# Mutants of a minibinder against chemotaxis protein CheYIII

The target was chemotaxis protein CheYIII from Alphaproteobacteria.

Target sequence: MKDIDFSRIKALVVEDDRMSRDLVVSILESIGIHEIERAANGEEAFGHLSKFHPDVIVSDMMMEPVDGISFTRKIRTHRESPSPHTPVILLTAHTDRTTVIEARDAGVNAFVAKPVSIDEMRRKLVLVLNDPRQFVRSDDYVGPDRRRRELPLGNRPDRRKT

Starting binder sequence: GMSESARRRLREVVEEYTRLQEENPDYNLPNFVRAVSALELMGADPEAVIEAARVLLEMEREEVDDEAVDALIDDLLDVLDQVEAENQ

Predicted starting complex, target first:
């Protein structure tokens, strides 16, 4: 695994509870991230994106007025989004099948369990920051790449019923 | 819960993925990453989380036709089977 220089990484932390927000920031600082902006909800966070340009967003899932899943969807789909491809890690205490699938559909990249640990956060940062789909190859630039293909169902082992 | 044995196997599967990415940066498996991170969210309802992870891995398999990816997905599915058995 290529080592990440966390001192060069810019993070946006989105969390409405001040104590929880300060804890997440402290964890990121312990990992070596020093450029950290804070937001109390998804609406405030979206306003920061045009000036800060984070390399990663760490957001609580449950927030008002805009929760973490809705915030991620807005980042991915809004016409004027300044950071439409920035990795998003969601913090959550518990989840279920529906929530995981909704988060994936909105473009969330990974999850970290609350209470947040330094080791778990570091692992997730490494996984999302090494994602080569941040870039799409074209003439002059590289952006995110989303691939889909048609699969003949009969060519693969079927593990759906067991 | 996840046993120490299952946690070790999970780390090995994640390390395999990262080695594949180092050899070929075009290996990008977002649903695999989501499944790994969802598995680590297991709380009072591990069955629901394990089932979500399985759905994510099936989506990944359907989006990528690659033998190394299929093997990686099967390895993680084996970890999920172990975790499920441990939580019954």
């Amino acid at each position: 695994m290529k080592d990440i220089d966390f001192s060069r990484i810019k993070a946006l932390v989105v969390e409405d509870d001040r104590m929880s927000r300060d804890l997440v920031v402290s964890i990121l600082e312990s990992i070596g991230i020093h450029e950290i902006e804070r937001a109390a909800n998804g609406e405030e966070a979206f306003g920061h994106l045009s000036k800060f340009h984070p390399d990663v967003i760490v957001s609580d899932m449950m927030m008002e007025p805009v929760d973490g899943i809705s915030f991620t969807r807005k980042i991915r789909t809004h016409r004027e989004s300044p950071s439409p491809h920035t990795p998003v890690i969601l913090l959550t205490a518990h989840t279920d099948r529906t929530t995981v699938i909704e988060a994936r559909d909105a473009g969330v990249n990974a999850f970290v369990a609350k209470p947040v640990s330094i080791d778990e956060m570091r692992r997730k940062l490494v996984l999302v920051l090494n994602d080569p789909r941040q870039f799409v190859r074209s003439d002059d630039y590289v952006g995110p790449d989303r691939r889909r293909r048609e699969l003949p169902l009969g060519n693969r082992p079927d593990r759906r019923k067991t | 819960g996840m046993s120490e044995s299952a946690r070790r196997r999970l780390r090995e599967v994640v390390e395999e993925y990262t080695r594949l990415q180092e050899e070929n940066p075009d290996y990008n498996l977002p649903n695999f990453v989501r499944a790994v991170s969802a598995l680590e969210l297991m709380g009072a309802d591990p069955e629901a989380v394990i089932e979500a992870a399985r759905v994510l891995l099936e989506m990944e398999r359907e989006e990528v036709d690659d033998e190394a990816v299929d093997a990686l997905i099967d390895d993680l599915l084996d970890v999920l089977d172990q975790v499920e058995a441990e939580n019954q």

All structures and binding effects described here were computed, and none was measured.

## Glutamate in place of Asp70

The first mutation lengthened Asp70, which lay in binder helix 4 and had no persistent target contact. Predicted affinity decreased sharply. The mutant could not be placed reliably on the target, a result the contacts did not explain, and the starting binder remained the parent sequence.

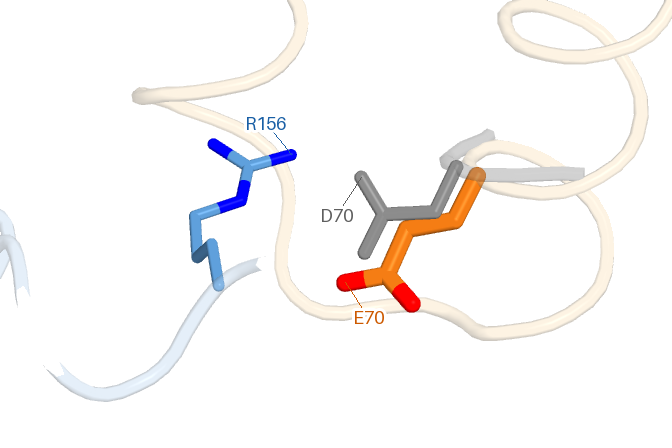
Glutamate (orange) in place of binder Asp70 (gray), overlaid on the parent's pose, with target Arg156 (blue). Each close-up shows one of several predicted models, with close polar atoms joined by dashes; the text goes by what most predictions agree on, which may be fewer bonds.

## Leucine in place of Arg34

Leucine replaced Arg34 of binder helix 2, which had pressed against the similarly charged target Arg104 and hydrogen-bonded to the backbone of target Val108. Predicted affinity increased, and this mutant became the parent sequence. In a shifted pose, Leu34 nestled against target Arg104, Ala110 and Phe111. Relief of charge repulsion and new nonpolar contact probably outweighed the lost hydrogen bond.

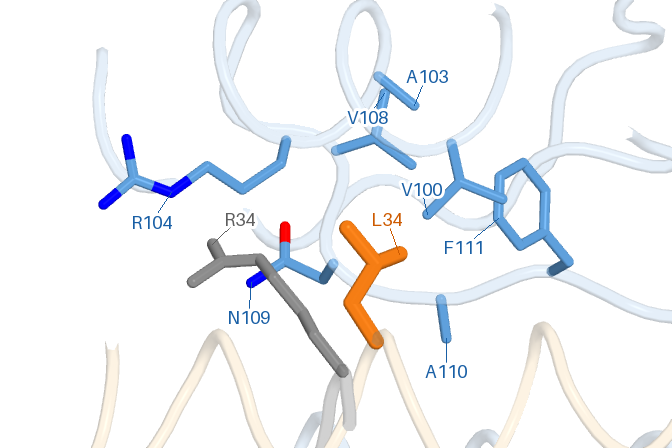
Leucine in place of binder Arg34, with target Arg104, Val108, Ala110 and Phe111.

## Tyrosine in place of Leu56

Leu56, in binder helix 3, rested on target Val100 and Arg104. Tyrosine in its place was expected to hurt binding severely, so leucine stayed. No dependable binding arrangement emerged, possibly because the larger, rigid ring did not fit the space that leucine filled.

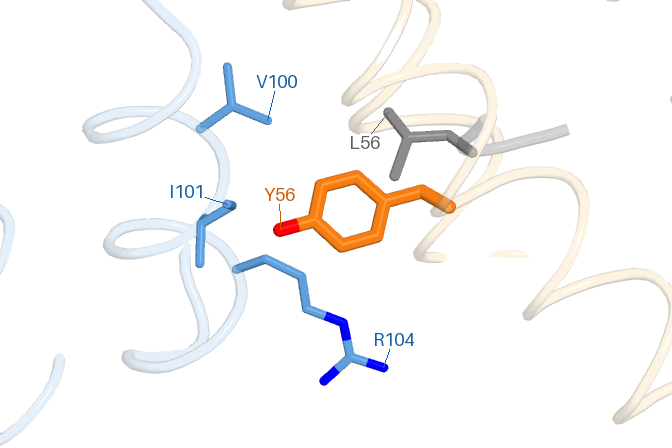
Tyrosine in place of binder Leu56, with target Val100, Ile101 and Arg104.

## Tyrosine in place of Val33

Tyrosine was also introduced at Val33 in binder helix 2, a contact of target Leu127. A large decrease in predicted affinity followed, and valine was kept. The mutant's position on the target was uncertain; a bulky phenol may have crowded this aliphatic contact.

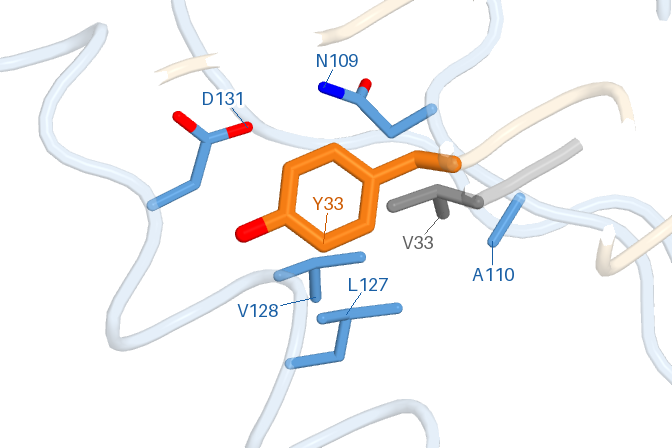
Tyrosine in place of binder Val33, with target Asn109, Ala110 and Leu127.

## Valine in place of Ala48

Ala48 of binder helix 3 only grazed target Asp96 and Arg97. With valine there, predicted affinity decreased, and the mutation was dropped. Val48 leaned on target Asp96, while binder Ala38 lost contact with target Val100. A branched, nonpolar group beside the aspartate may have disturbed the neighboring fit.

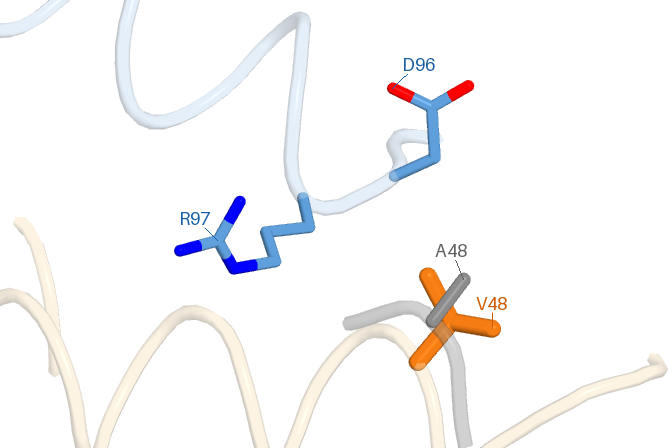
Valine in place of binder Ala48, with target Asp96 and Arg97.

## Phenylalanine in place of Arg11

Phenylalanine replaced Arg11 in binder helix 1, whose positive charge had been close to target Arg123. Predicted affinity was essentially unchanged, and the parent sequence stood. Phe11 found no lasting partner. Removing the like charge brought no evident net benefit, even with new backbone hydrogen bonds from binder Glu62 and Glu63 to target Arg148 and Arg149.

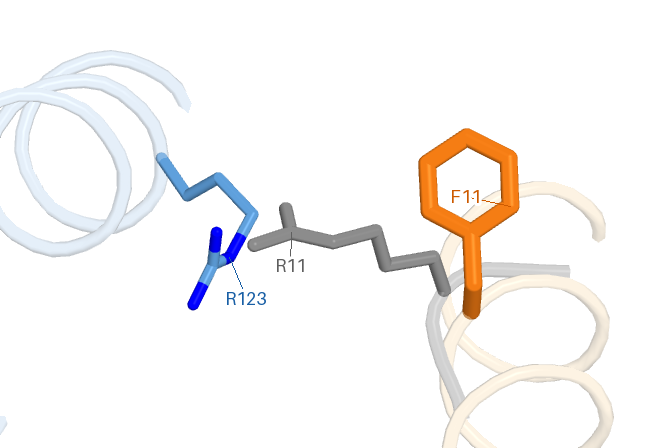
Phenylalanine in place of binder Arg11, with target Arg123.

## Asparagine in place of Ala48

Binder Ala48, at the edge of target Asp96 and Arg97, was next changed to asparagine. This was expected neither to help nor to hurt, and was not retained. Asn48 met target Asp96 as valine had, but binder Ala38 kept its contact with target Val100. The site seemed to tolerate a polar side chain better than a β-branched, nonpolar one.

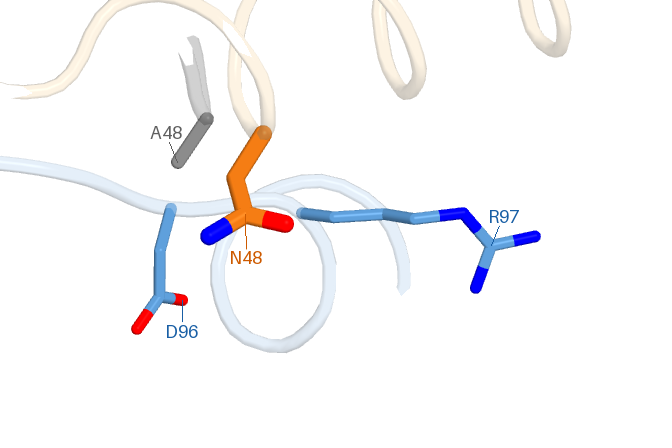
Asparagine in place of binder Ala48, with target Asp96 and Arg97.

## Alanine in place of Leu41

Leu41 of binder helix 2 contacted target Thr92, Thr95, Phe111 and Ala113. Shortening it to alanine increased predicted affinity, giving a new parent sequence. Ala41 still touched target Ala113 and formed a backbone-to-backbone hydrogen bond with target Thr95, which also bonded to the backbone of binder Ala38. The smaller side chain probably let the helix approach this target loop more closely, although binder Glu51 and Val55 lost their contacts with target Arg97 and Ile101.

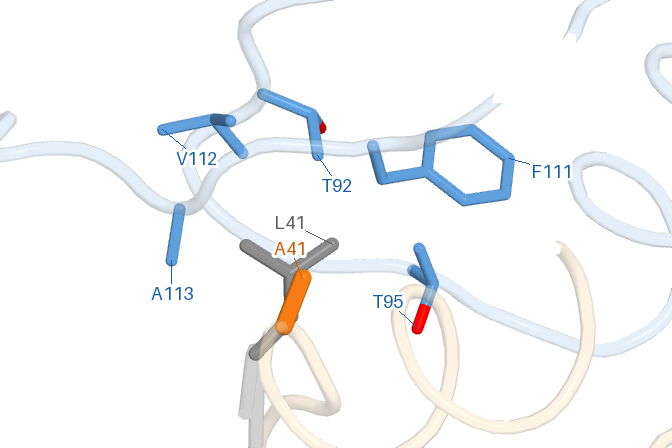
Alanine in place of binder Leu41, with target Thr92, Thr95, Phe111 and Ala113.

## Leucine in place of Ala52

Ala52, in binder helix 3, sat against target Arg97 and Val100. Leucine there was expected to hurt binding and was not carried forward. Leu52 reached target Val100 and Ile101, but binder Glu22 and Asn28 lost contact with target Met1 and Arg133, respectively. The added bulk may have strained the fit elsewhere.

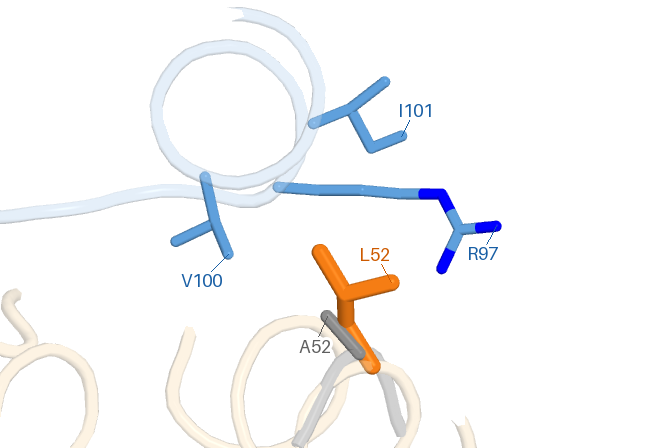
Leucine in place of binder Ala52, with the parent overlaid on the mutant's pose beside target Arg97, Val100 and Ile101.

## Leucine in place of Asp66

Leucine replaced Asp66, a binder loop residue that touched target Leu151. Predicted affinity decreased greatly, and aspartate was kept. The modelled complex was too uncertain for contacts to explain the loss, though the aspartate may have supported the loop's shape.

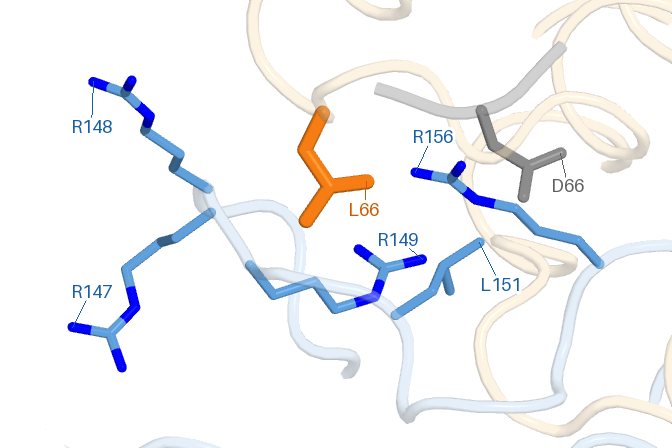
Leucine in place of binder Asp66, overlaid on the parent's pose, with target Arg149, Leu151 and Arg156.

## Glutamate in place of Val55

Val55 of binder helix 3 no longer made a consistent target contact. Glutamate in its place was expected to help, and it entered the parent sequence. Glu55 formed a salt bridge with target Arg97, suggesting that a longer, acidic side chain had put an idle position to use.

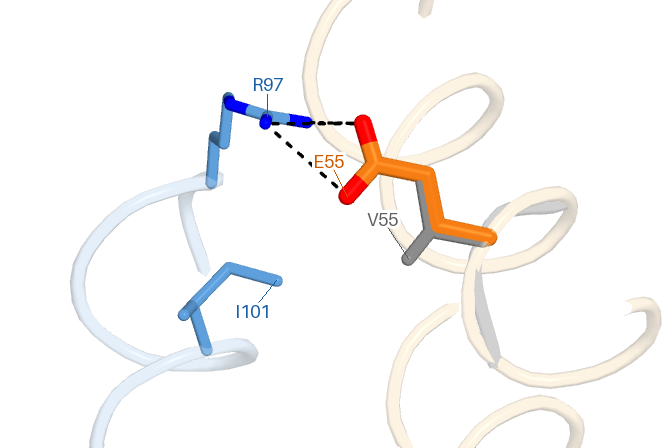
Glutamate in place of binder Val55, with the parent overlaid on the mutant's pose beside target Arg97 and Ile101.

## Isoleucine in place of Val33

Isoleucine added a carbon to binder Val33, which still lay against target Leu127. Predicted affinity held about level, and valine remained. Ile33 only brushed target Asn109, Ala110 and Leu127. Unlike tyrosine, a modest aliphatic extension was apparently tolerated, but it added no useful packing.

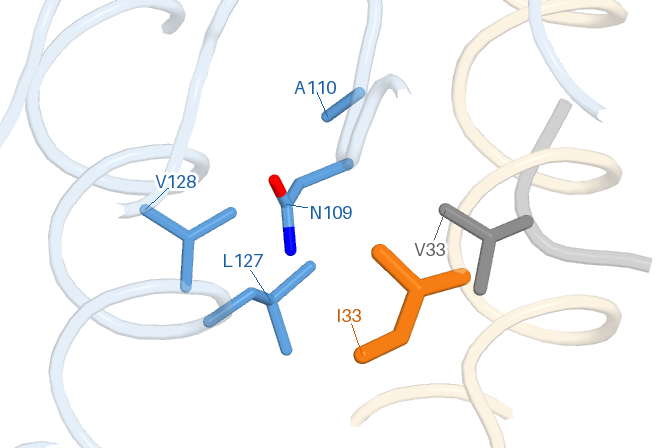
Isoleucine in place of binder Val33, with target Asn109, Ala110 and Leu127.

## Threonine in place of Val49

Val49, in binder helix 3, contacted target Thr95 and Asp96. The similarly shaped threonine left predicted affinity much the same and was not adopted. Thr49 hydrogen-bonded to the side chain and backbone of target Thr95, while the pose moved and binder Thr18 parted from target Met1. That loss, or the cost of desolvating a hydroxyl, may have offset the new bonds.

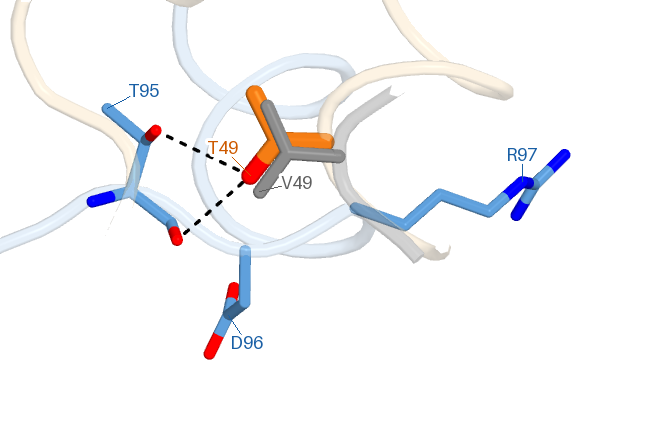
Threonine in place of binder Val49, with target Thr95, Asp96 and Arg97.

## Isoleucine in place of Glu40

Glu40 of binder helix 2 formed a salt bridge with target Lys124 but also lay near the like-charged target Glu120. With isoleucine there, predicted affinity decreased steeply, so glutamate stayed. Ile40 touched target Glu120 in an altered pose that lacked the salt bridge, the bonds from binder Ala38 and Ala41 to the target Thr95 side chain, and the contact of binder Val33 with target Leu127. The charge pair probably helped position the whole helix.

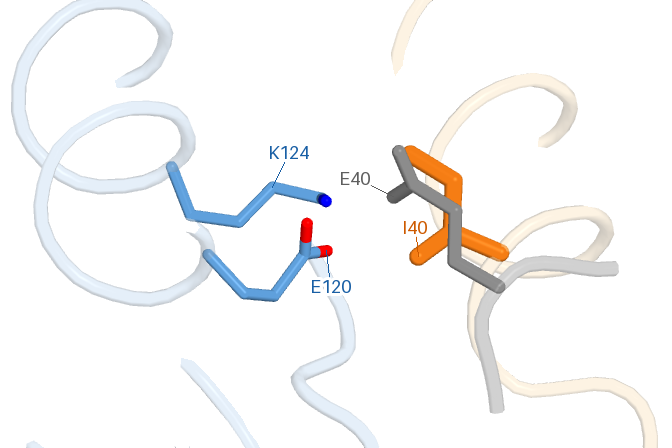
Isoleucine in place of binder Glu40, with target Glu120 and Lys124.

## Arginine in place of Glu63

Arginine reversed the charge of Glu63 in binder helix 3, which had scarcely reached target Arg149. No appreciable change in affinity was predicted, and the parent sequence was kept. The binder shifted, and its Arg63 lay along target Asp145, Arg146 and Arg147, hydrogen-bonding to target Gln134 and the Asp145 backbone. Placing a positive charge among arginines may have cancelled the value of these contacts.

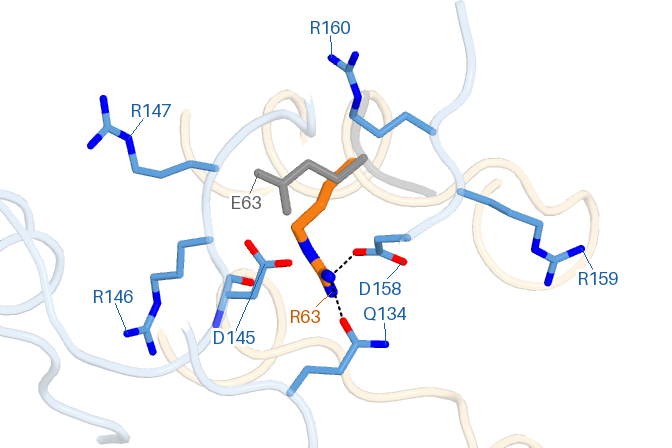
Arginine in place of binder Glu63, with the parent overlaid on the mutant's pose beside target Gln134, Asp145, Arg146 and Arg147.

## Glutamate in place of Met59

Glutamate replaced Met59 of binder helix 3, which had rested against target Arg104. Predicted affinity increased, and the mutation was retained. Glu59 formed a salt bridge with the same arginine, whose charge it presumably complemented better than neutral methionine had.

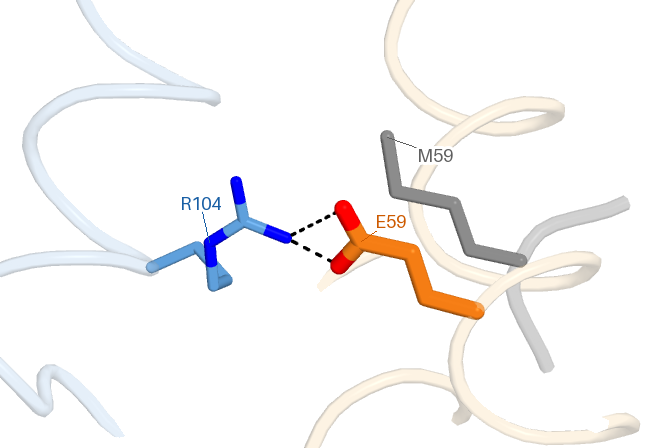
Glutamate in place of binder Met59, with target Arg104.

## The resulting binder and what the predictions favored

The best design carried leucine in place of Arg34, alanine in place of Leu41, and glutamate in place of both Val55 and Met59. Its predicted affinity was far higher than that of the starting binder, and its interface was modelled with confidence.

Final binder sequence: GMSESARRRLREVVEEYTRLQEENPDYNLPNFVLAVSALEAMGADPEAVIEAARELLEEEREEVDDEAVDALIDDLLDVLDQVEAENQ

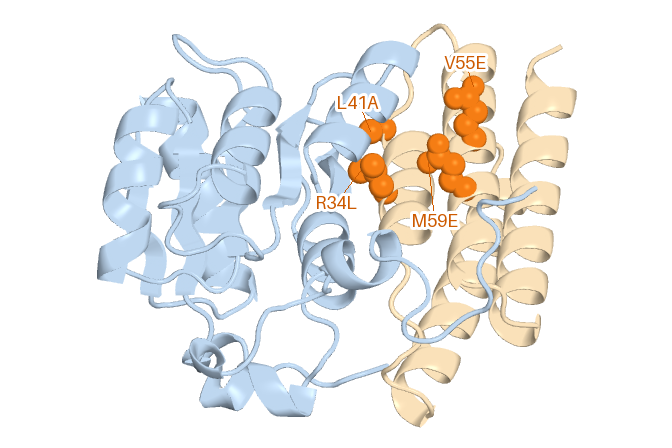
The final complex, with the target in pale blue, the binder in pale orange and the mutated side chains as orange spheres.

Binder helices 2 and 3 carried most of the modelled interface, supported by helix 1 contacts with target Met1, Lys2, Leu127 and Asn130. In helix 2, the predictions favored a compact aliphatic residue at position 33, leucine at 34 against target Arg104, Ala110 and Phe111, an acid at 40 for target Lys124, and a small residue at 41 beside the target Thr95 loop. Binder Ser37, which bonded to the backbone of target Phe111, was not varied. In helix 3, they favored alanine at 52 and leucine at 56 over target Val100, with glutamates at 55 and 59 facing target Arg97 and Arg104.

The predictions disfavored arginine at binder position 34, tyrosine at 33 or 56, leucine at 41 or 52, and valine at 48. They also favored leaving binder Glu40, Asp66 and Asp70 intact, although the last had no regular target partner. Extra hydrogen bonds at positions 49 and 63 were not enough; predicted affinity rose where side-chain size and charge better matched the facing surface.